Scientist: The target is an FCP1 homology domain-containing protein from Gammaproteobacteria: MGPLPSIHVVLFLDFDGVVHKCQNESFERMHLIERLLDASPSMFIVISSSWRECGSITYLKSLFRSPYRDRVIGATPSLYLPSGSIGVRAAECEDFVTRHKVKAFICLDDDATLFPPEYPHLFRTDYYTGVNEKDLTDLIARYNVLMTRFY

The starting nanobody, numbered sequentially along its chain, is: EVQLQASGGGFVQPGGSLRLSCAASGSSDDLYSVGWFRQAPGKEREFVSAILGPITEMSYYADSVKGRFTISRDNSKNTVYLQMNSLRAEDTATYYCAPAIRRRNLNDDNYWGQGTQVTVSS

Predicted structure:
């Protein structure tokens, strides 16, 4: 068994409106995340979903099929902010980025209110469909751009 | 657990100003998400203000202090400031600074430092 690939790009992964439609908890779109990881060998996942507040990292990893569990490397911290604070998800992700010296990242999320306006790291999905085939194509392209720019 | 020390409190008349400072004890290098909180006797600790960054710096304020208080950070000194203007009697409290990030356990009160007393009275 060879060494694990280097971590070059972090995907901050929301669940609701991303890996499934709305909040239906089916994980019906997870197979697209799996295909993204297969096409993006130096991409690793950090969980940014509110689901991280009610489960251990072991539980959160168990939501992924076995070959992909080692690609999930952590979860963002929670911040103490007033209800309705704009940009809270961006701040949680950026805390992880700063603390862990991450150079390249993508925030995959459906809710733009959790980010500053025109936030450059946000890849926005449609809440009502979750991630789709076009998104997958665009995410792979963005991964390759980030790899060229920073590595 | 990071130890943050609030200082700069004091006695001031209504309408006056104070500047509080929040610094790490020792040589902590990364205080990019810091919050100010306050607690009056017999009341719950409440959020006052937060400054987050460093990539996209954002400042947040409780409605009760918006327009009167300003949070700022001096990265060269690893220090966060809370400038409090137009102080009112209801601003009287012990003020605490802490990392804005909570640990995953439910006992979030374990990292509150000493705090600094602000008293606004005529």
């Amino acid at each position: 068994m060879g060494p694990l690939p280097s971590i070059h790009v972090v995907l901050f992964l929301d669940f609701d409106g991303v890996v499934h439609k709305c909040q239906n908890e089916s994980f019906e779109r997870m197979h697209l995340i799996e295909r993204l990881l297969d096409a993006s060998p130096s991409m690793f996942i950090v969980i940014s979903s509110s689901w991280r507040e009610c489960g251990s990292i072991t539980y959160l990893k168990s939501l992924f099929r076995s070959p992909y569990r080692d690609r999930v490397i952590g979860a963002t911290p929670s911040l103490y902010l007033p209800s309705g604070s704009i940009g809270v998800r961006a701040a949680e992700c950026e805390d992880f980025v700063t603390r862990h010296k991450v150079k390249a990242f993508i925030c995959l999320d459906d809710d733009a209110t959790l980010f500053p306006p025109e936030y450059p790291h946000l890849f926005r999905t449609d809440y009502y469909t979750g991630v789709n085939e076009k998104d997958l194509t665009d995410l792979i392209a963005r991964y390759n751009v980030l790899m060229t720019r920073f590595y | 657990e990071v130890q943050l020390q609030a200082s700069g409190g004091g006695f001031v008349q209504p309408g006056g100003s104070l500047r509080l400072s929040c610094a790490a004890s020792g040589s902590s290098d990364d205080l990019y998400s810091v919050g100010w909180f306050r607690q009056a006797p017999g009341k719950e600790r409440e959020f006052v203000s937060a400054i987050l960054g460093p990539i996209t710096e954002m400042s947040y304020y409780a409605d009760s202090v918006k327009g009167r208080f300003t949070i700022s950070r001096d990265n060269s000194k690893n220090t966060v400031y809370l400038q409090m203007n137009s102080l009112r009697a209801e601003d009287t409290a012990t003020y605490y600074c802490a990392p804005a990030i909570r640990r995953r356990n439910l006992n979030d009160d374990n990292y509150w430092g000493q705090g600094t007393q602000v008293t606004v009275s005529s």

Every structure and binding effect here is computed by a predictive model, and none is measured.

For the nanobody variant with I55F, T56H and M58Y, which way does binding move?

Colleague: Downward, in the prediction. In the starting binder, CDR2 residue Ile55 rests against the target's helical Glu94 and Val97, Thr56 hydrogen-bonds to Glu94, and Met58 lies against target Gly87 and Pro116. The variant cannot be placed reliably, so it is only an inference that the rings crowd this patch. The starting design remains the current lead.

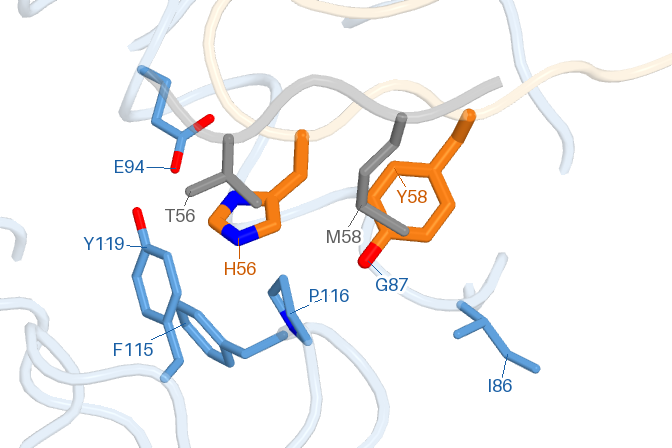
Binder swaps M58Y and T56H, with old side chains gray, new ones orange and target residues, including Gly87, Glu94 and Pro116, blue. These views use one predicted model apiece and draw its polar contacts as dashes; the discussion ignores those that don't recur across predictions.

Scientist: M58H with D108F: keep or toss?

Colleague: Toss; predicted binding worsens greatly. The binder trades the flexible methionine beside target Gly87 and Pro116 for a more polar ring, while its Asp108, in CDR3, has no stable contact to lose. No dependable pose emerges to show which swap matters.

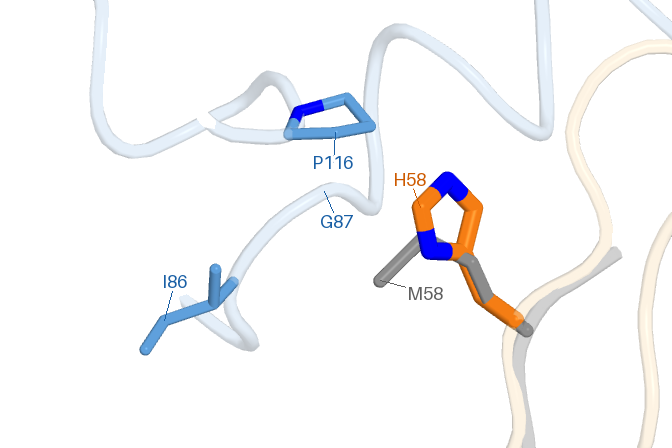
Binder swap M58H with target Ile86, Gly87 and Pro116.

Scientist: Before I put M58V, I101Q and D108W on the order sheet, does the combination hurt binding?

Colleague: Yes, binding is expected to suffer badly. Valine shortens binder residue 58, and glutamine makes residue 101 polar where isoleucine meets target Pro77 and Leu79. Hydrophobic contact may be lost at both sites, though the variant's placement is uncertain.

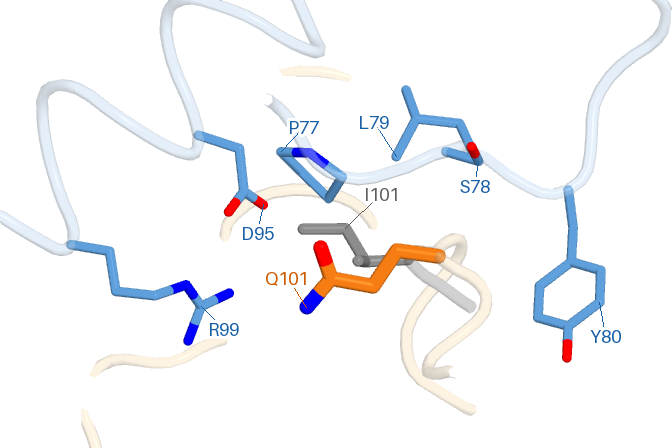
Binder swap I101Q with target Pro77, Ser78, Leu79 and Tyr80.

Scientist: Is the effect of T56R plus M58L on affinity positive, negative or null?

Colleague: Strongly negative, as modelled. The binder's compact Thr56 hydrogen-bonds to target Glu94 while touching Pro116. Arginine might seem a natural partner for glutamate, but its length may not suit that spacing. Without a trustworthy pose, I cannot separate its effect from the leucine's.

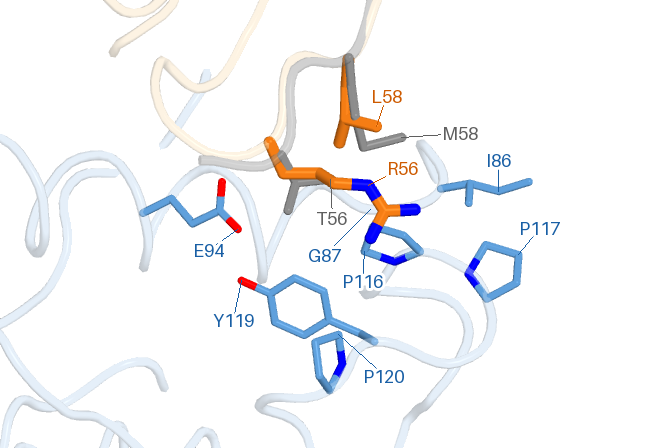
Binder swaps T56R and M58L with target Gly87, Glu94 and Pro116.

Scientist: Would M58G, A100M and Y111L make a stronger or a weaker candidate?

Colleague: Much weaker, the prediction suggests, with no settled binding position. In the current lead, Ala100 pairs its backbone with that of target Tyr80, and binder Tyr111 leans against the same tyrosine. The swaps may disturb that arrangement, while glycine removes the side chain that meets target Pro116.

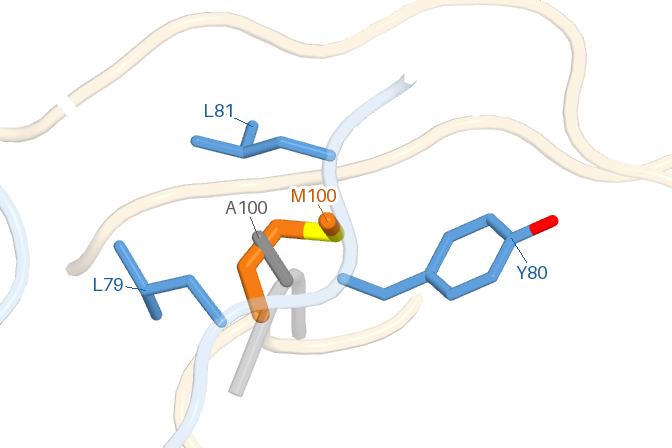
Binder swap A100M with target Leu79, Tyr80 and Leu81.

Scientist: Do Y32F, I55V and I101E undermine what the current lead does well?

Colleague: Yes, they undermine its predicted binding. The binder loses a hydroxyl from the ring touching target Thr98, shortens a side chain beside Val97, and gains a charge where it meets the nonpolar Pro77 and Leu79. Any of these could cost something, but the modelled complex is too uncertain to say which.

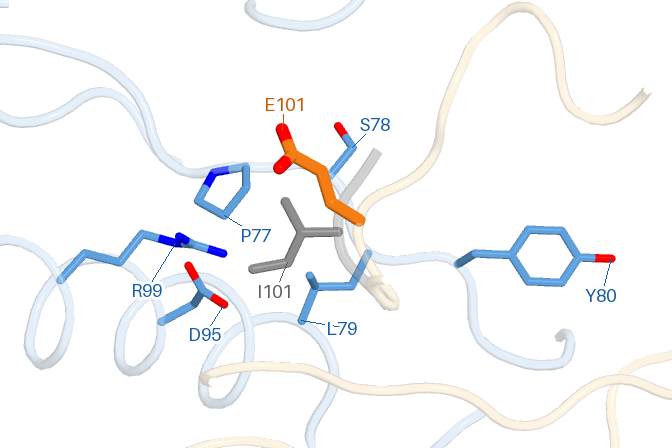
Binder swap I101E with target Pro77, Leu79, Asp95 and Arg99.

Scientist: In which direction do S33N and P54A take binding?

Colleague: Sharply upward, by prediction, so this becomes the current lead. Binder Ser33, in CDR1, only grazes target Leu79 and Asp95, whereas the longer asparagine settles against Leu79 and hydrogen-bonds to Asp95. Binder Ala54 keeps proline's contact with target Thr98 and adds Glu94.

Removing proline may let CDR2 relax, since the backbone of binder Ile55 now bonds to Glu94, but neither swap is tested alone. Elsewhere, binder Tyr32 reaches target Arg99, and binder Ile101 lets go of target Pro77 and Leu79.

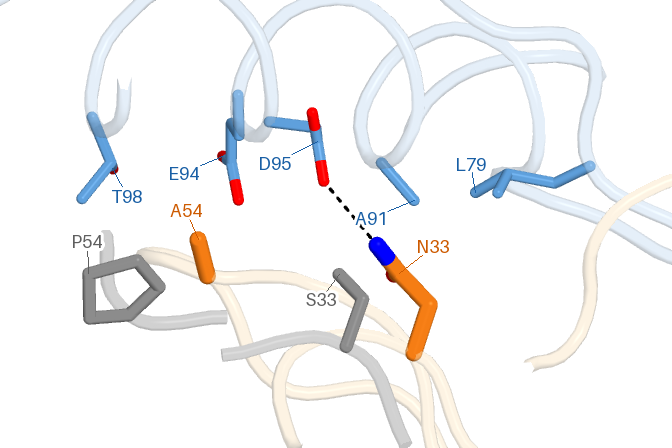
Binder swaps S33N and P54A with target Leu79, Glu94, Asp95 and Thr98.

Scientist: L52W with T56R: keep or toss?

Colleague: Toss; computed binding is far worse. Binder Trp52 retains leucine's contacts with target Leu81 and Ala91 and adds Leu79, but the nanobody shifts. Its Arg56 bonds to the backbone of target Pro117, giving up threonine's hydrogen bonds to Glu94. The larger residues seem to gain contacts at the expense of the overall fit.

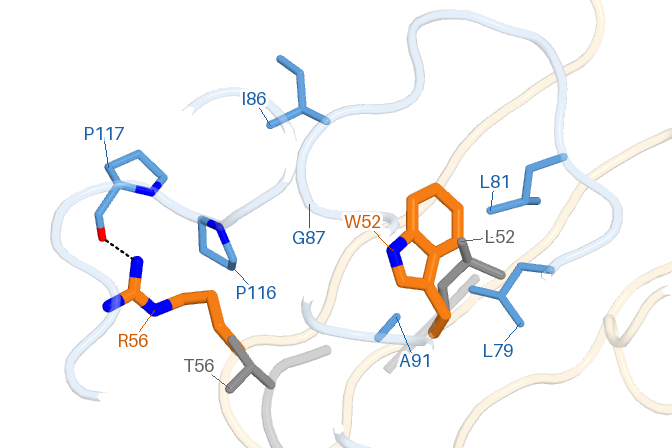
Binder swaps L52W and T56R with target Leu79, Leu81, Ala91 and Pro117.

Scientist: Before I order G53A, A54L and R102W together, do they hurt binding?

Colleague: Yes, predicted binding suffers greatly. Binder Arg102 forms a salt bridge with target Glu53 and lies along Tyr80; tryptophan does neither, although it still holds Ser78. In CDR2, Ala53 finds no lasting partner, and Leu54 trades target Thr98 for Ala91. Binder Asn33 also loses its bond to target Asp95, so the missing charge pair is just one plausible cause.

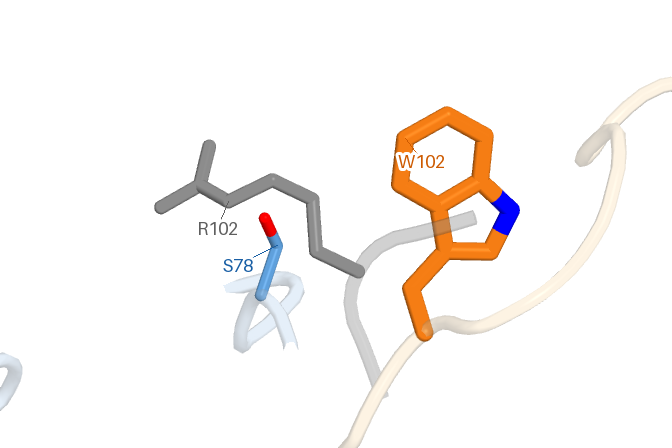
Binder swap R102W with target Ser78, the old binder overlaid on the new pose.

Scientist: Is the effect of Y32H and A54N positive, negative or null?

Colleague: Negative for predicted affinity. Both new binder residues still touch target Thr98, but His32 loses tyrosine's contact with Arg99, and Asn54 loses alanine's with Glu94. The backbone hydrogen bond from binder Asp29 to target Arg99 also goes, suggesting a looser hold on the helix.

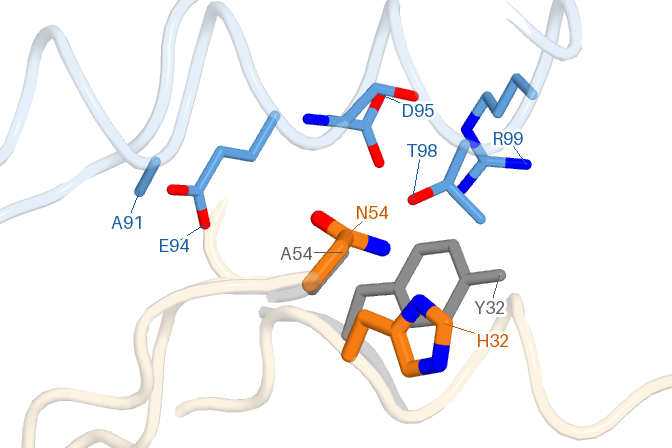
Binder swaps A54N and Y32H with target Glu94, Thr98 and Arg99.

Scientist: Would a variant with D29Y, N33H and R102K be stronger or weaker?

Colleague: Far weaker, going by the model. Binder Lys102 keeps the positive charge and stays against target Ser78 and Tyr80, yet misses the salt bridge to Glu53, so arginine's reach or shape may matter. Binder His33 preserves the bond to target Asp95, but binder Tyr29 loses the backbone bond to Arg99, another possible cost.

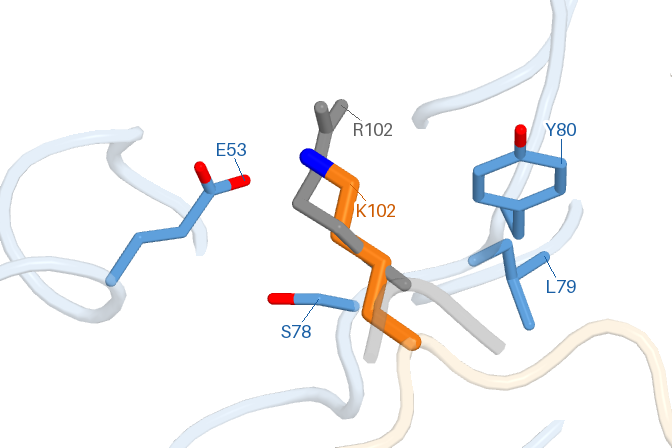
Binder swap R102K with target Glu53, Ser78, Leu79 and Tyr80.

Scientist: Do T56Y and A100F undermine the current lead?

Colleague: Yes, severely, in the prediction. Binder Tyr56 stretches to target Tyr119 and Pro120 and keeps its backbone bond to Glu94, but loses threonine's side-chain bond. Binder Phe100 presses against target Tyr80 and Leu81 without alanine's backbone pairing to Tyr80. The extra aromatic surface apparently cannot replace well-placed hydrogen bonds.

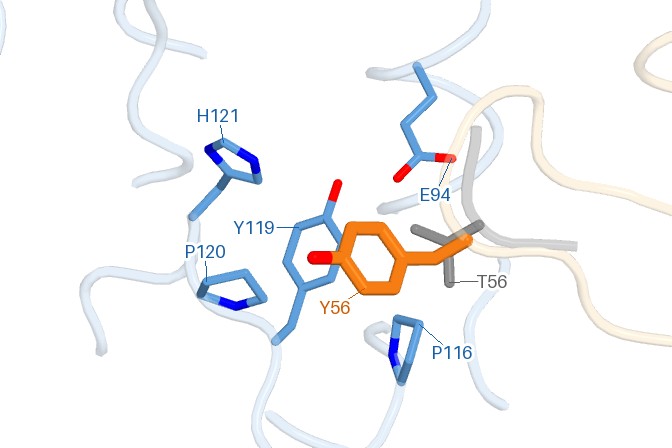
Binder swap T56Y with target Glu94, Pro116, Tyr119 and Pro120.

Scientist: Which way does binding go with Y32N and R104G?

Colleague: Upward: predicted binding improves, and both swaps join the current lead. Where binder Tyr32 rests on target Thr98 and Arg99, asparagine hydrogen-bonds to Asp95 and Thr98. Binder Asp29 also gains a bond to Thr98 and nestles against it and Arg99. A small amide plausibly suits this polar helix face better than a ring. Binder residue 104 has no persistent contact before or after, although glycine could act through loop flexibility.

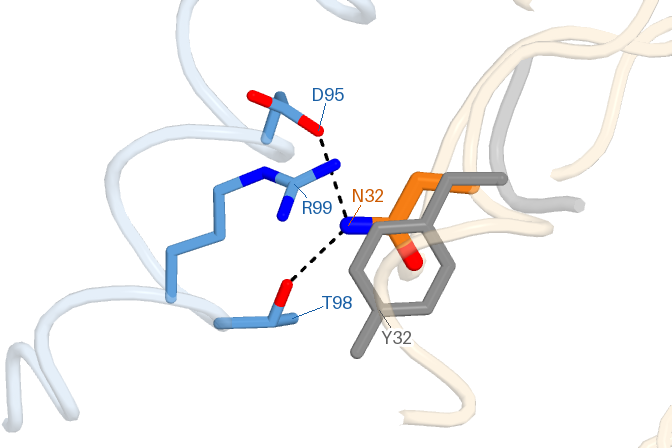
Binder swap Y32N with target Asp95, Thr98 and Arg99.

Scientist: D29N, A100P and R103I: keep or toss?

Colleague: Keep; modelled binding improves, making this the current lead. Binder Pro100 preserves the backbone pairing with target Tyr80 and adds nonpolar contact with Leu79 and Leu81. Binder Asn29 makes the same contacts as aspartate, and residue 103 stays unengaged.

Proline's fit is an appealing explanation, but it is not isolated, and there are losses too. Binder Asn33 and Arg102 give up hydrogen bonds to target Asp95 and Ser78, respectively, and binder Phe37 leaves Tyr80.

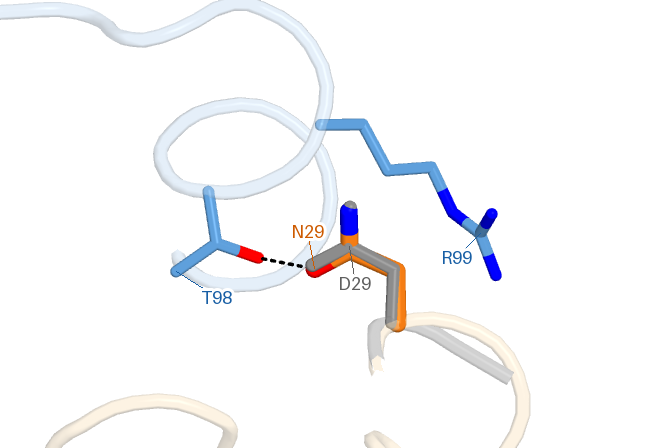
Binder swap D29N with target Thr98 and Arg99.

Scientist: Before A50V and R102Y go on the order sheet, do they hurt binding?

Colleague: Yes, a large drop is predicted. Binder Val50 meets target Leu81 more fully than alanine does, but binder Phe47 and Tyr60 lose touch with that leucine. Tyr102 keeps neither arginine's salt bridge to target Glu53 nor its contact with Tyr80, which again suggests that arginine is hard to replace here.

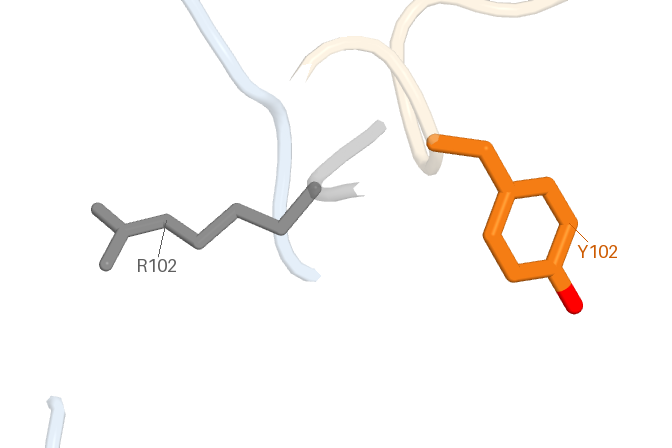
Binder swap R102Y, with the old binder overlaid on the new pose and no target residue near enough to draw.

Scientist: Are N33H and T56K together positive, negative or null for affinity?

Colleague: Very negative, as computed. Binder Lys56 abandons target Glu94 and bonds to the backbone of Pro117 and Glu118. Binder His33 moves from target Leu79 to Ala91 and Asp95, while binder Asn29 loses its bonds to Thr98 and Arg99. The new bonds seem a poor exchange for the old grip on the helix.

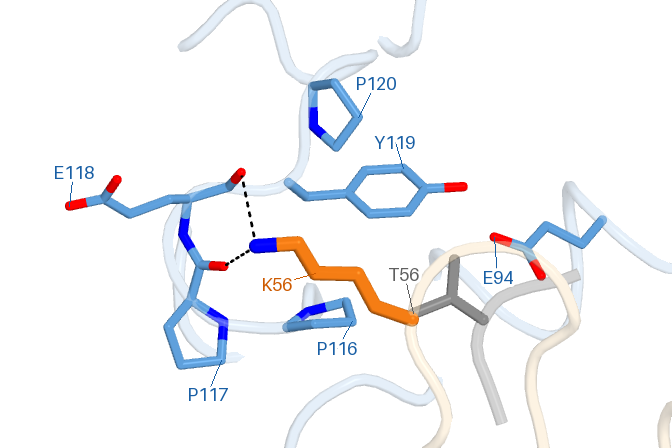
Binder swap T56K with target Glu94, Pro116, Pro117 and Glu118.

Scientist: Would A54N with I55R be a stronger or a weaker candidate?

Colleague: Much weaker, it seems from the prediction. Binder Asn54 hydrogen-bonds to target Thr98 but loses alanine's backbone bond to Glu94. Binder Asn29 and Asn32 both lose their own bonds to Thr98, perhaps through competition. Binder Arg55 holds target Glu94 and reaches Phe105, but gives up isoleucine's fit against Val97 and Thr98.

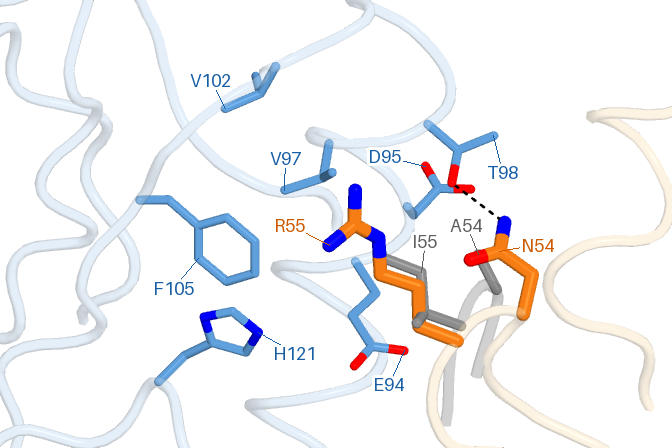
Binder swaps I55R and A54N with target Glu94, Val97, Thr98 and Phe105.

Scientist: Do N33D and G53Y undermine what the current lead already does?

Colleague: Yes, expected binding falls steeply. Binder Asp33 loses asparagine's contact with target Leu79 and puts a negative charge near Asp95, which probably repels it. Binder Gly53 only brushes target Ala91 and Glu94, and tyrosine adds bulk there without a stable contact. Binder Asn29 also loses its bonds to the helix.

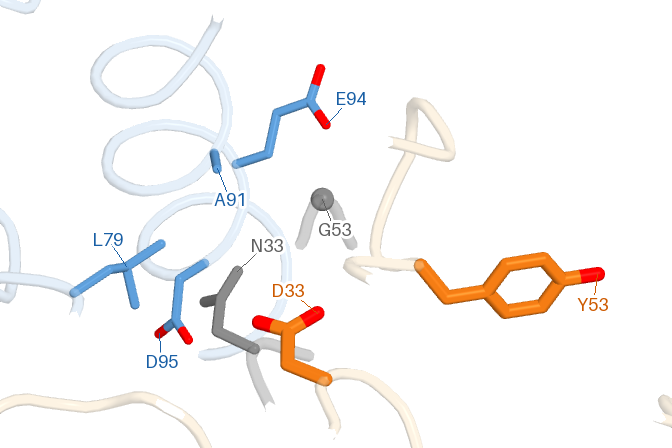
Binder swaps N33D and G53Y with target Leu79, Ala91, Glu94 and Asp95.

Scientist: Which design comes out best overall?

Colleague: The one carrying D29N, Y32N, S33N, P54A, A100P, R103I and R104G. It is predicted to bind far better than the start, and its interface is modelled with confidence.

Its sequence is: EVQLQASGGGFVQPGGSLRLSCAASGSSNDLNNVGWFRQAPGKEREFVSAILGAITEMSYYADSVKGRFTISRDNSKNTVYLQMNSLRAEDTATYYCAPPIRIGNLNDDNYWGQGTQVTVSS

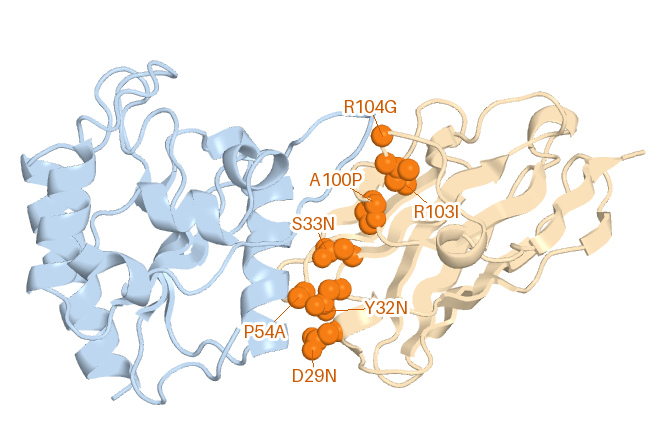
The whole final complex, with the target pale blue, the binder pale orange and side chains that differ from the start as orange spheres.

Scientist: So what does this target want from a binder?

Colleague: Since the swaps come in groups, preferences at single positions are inferences. Facing the target's helical Asp95, Thr98 and Arg99, the predictions favor compact polar residues in CDR1: Asn29 and Asn32 for hydrogen bonds, and Asp30 for a salt bridge to Arg99. In CDR2, they favor a small Ala54, a hydrophobic Ile55 and a hydroxyl-bearing Thr56, whose backbones all bond to target Glu94, with a flexible Met58 against Gly87 and Pro116.

Along the target loop from Leu79 to Pro82, they favor mostly nonpolar cover from binder Phe47, Leu52, Tyr60 and Pro100, with a neutral Asn33 alongside. Pro100 keeps the backbone pairing with target Tyr80, and binder Arg102 bridges to target Glu53.

They argue against long or aromatic side chains at binder position 56, added bulk at 52 to 54, an acid at 33 beside target Asp95, and replacing Met58 or Arg102. In these predictions, reaching new target surface with a larger side chain does not pay when it costs the bonds to Glu94 or Glu53.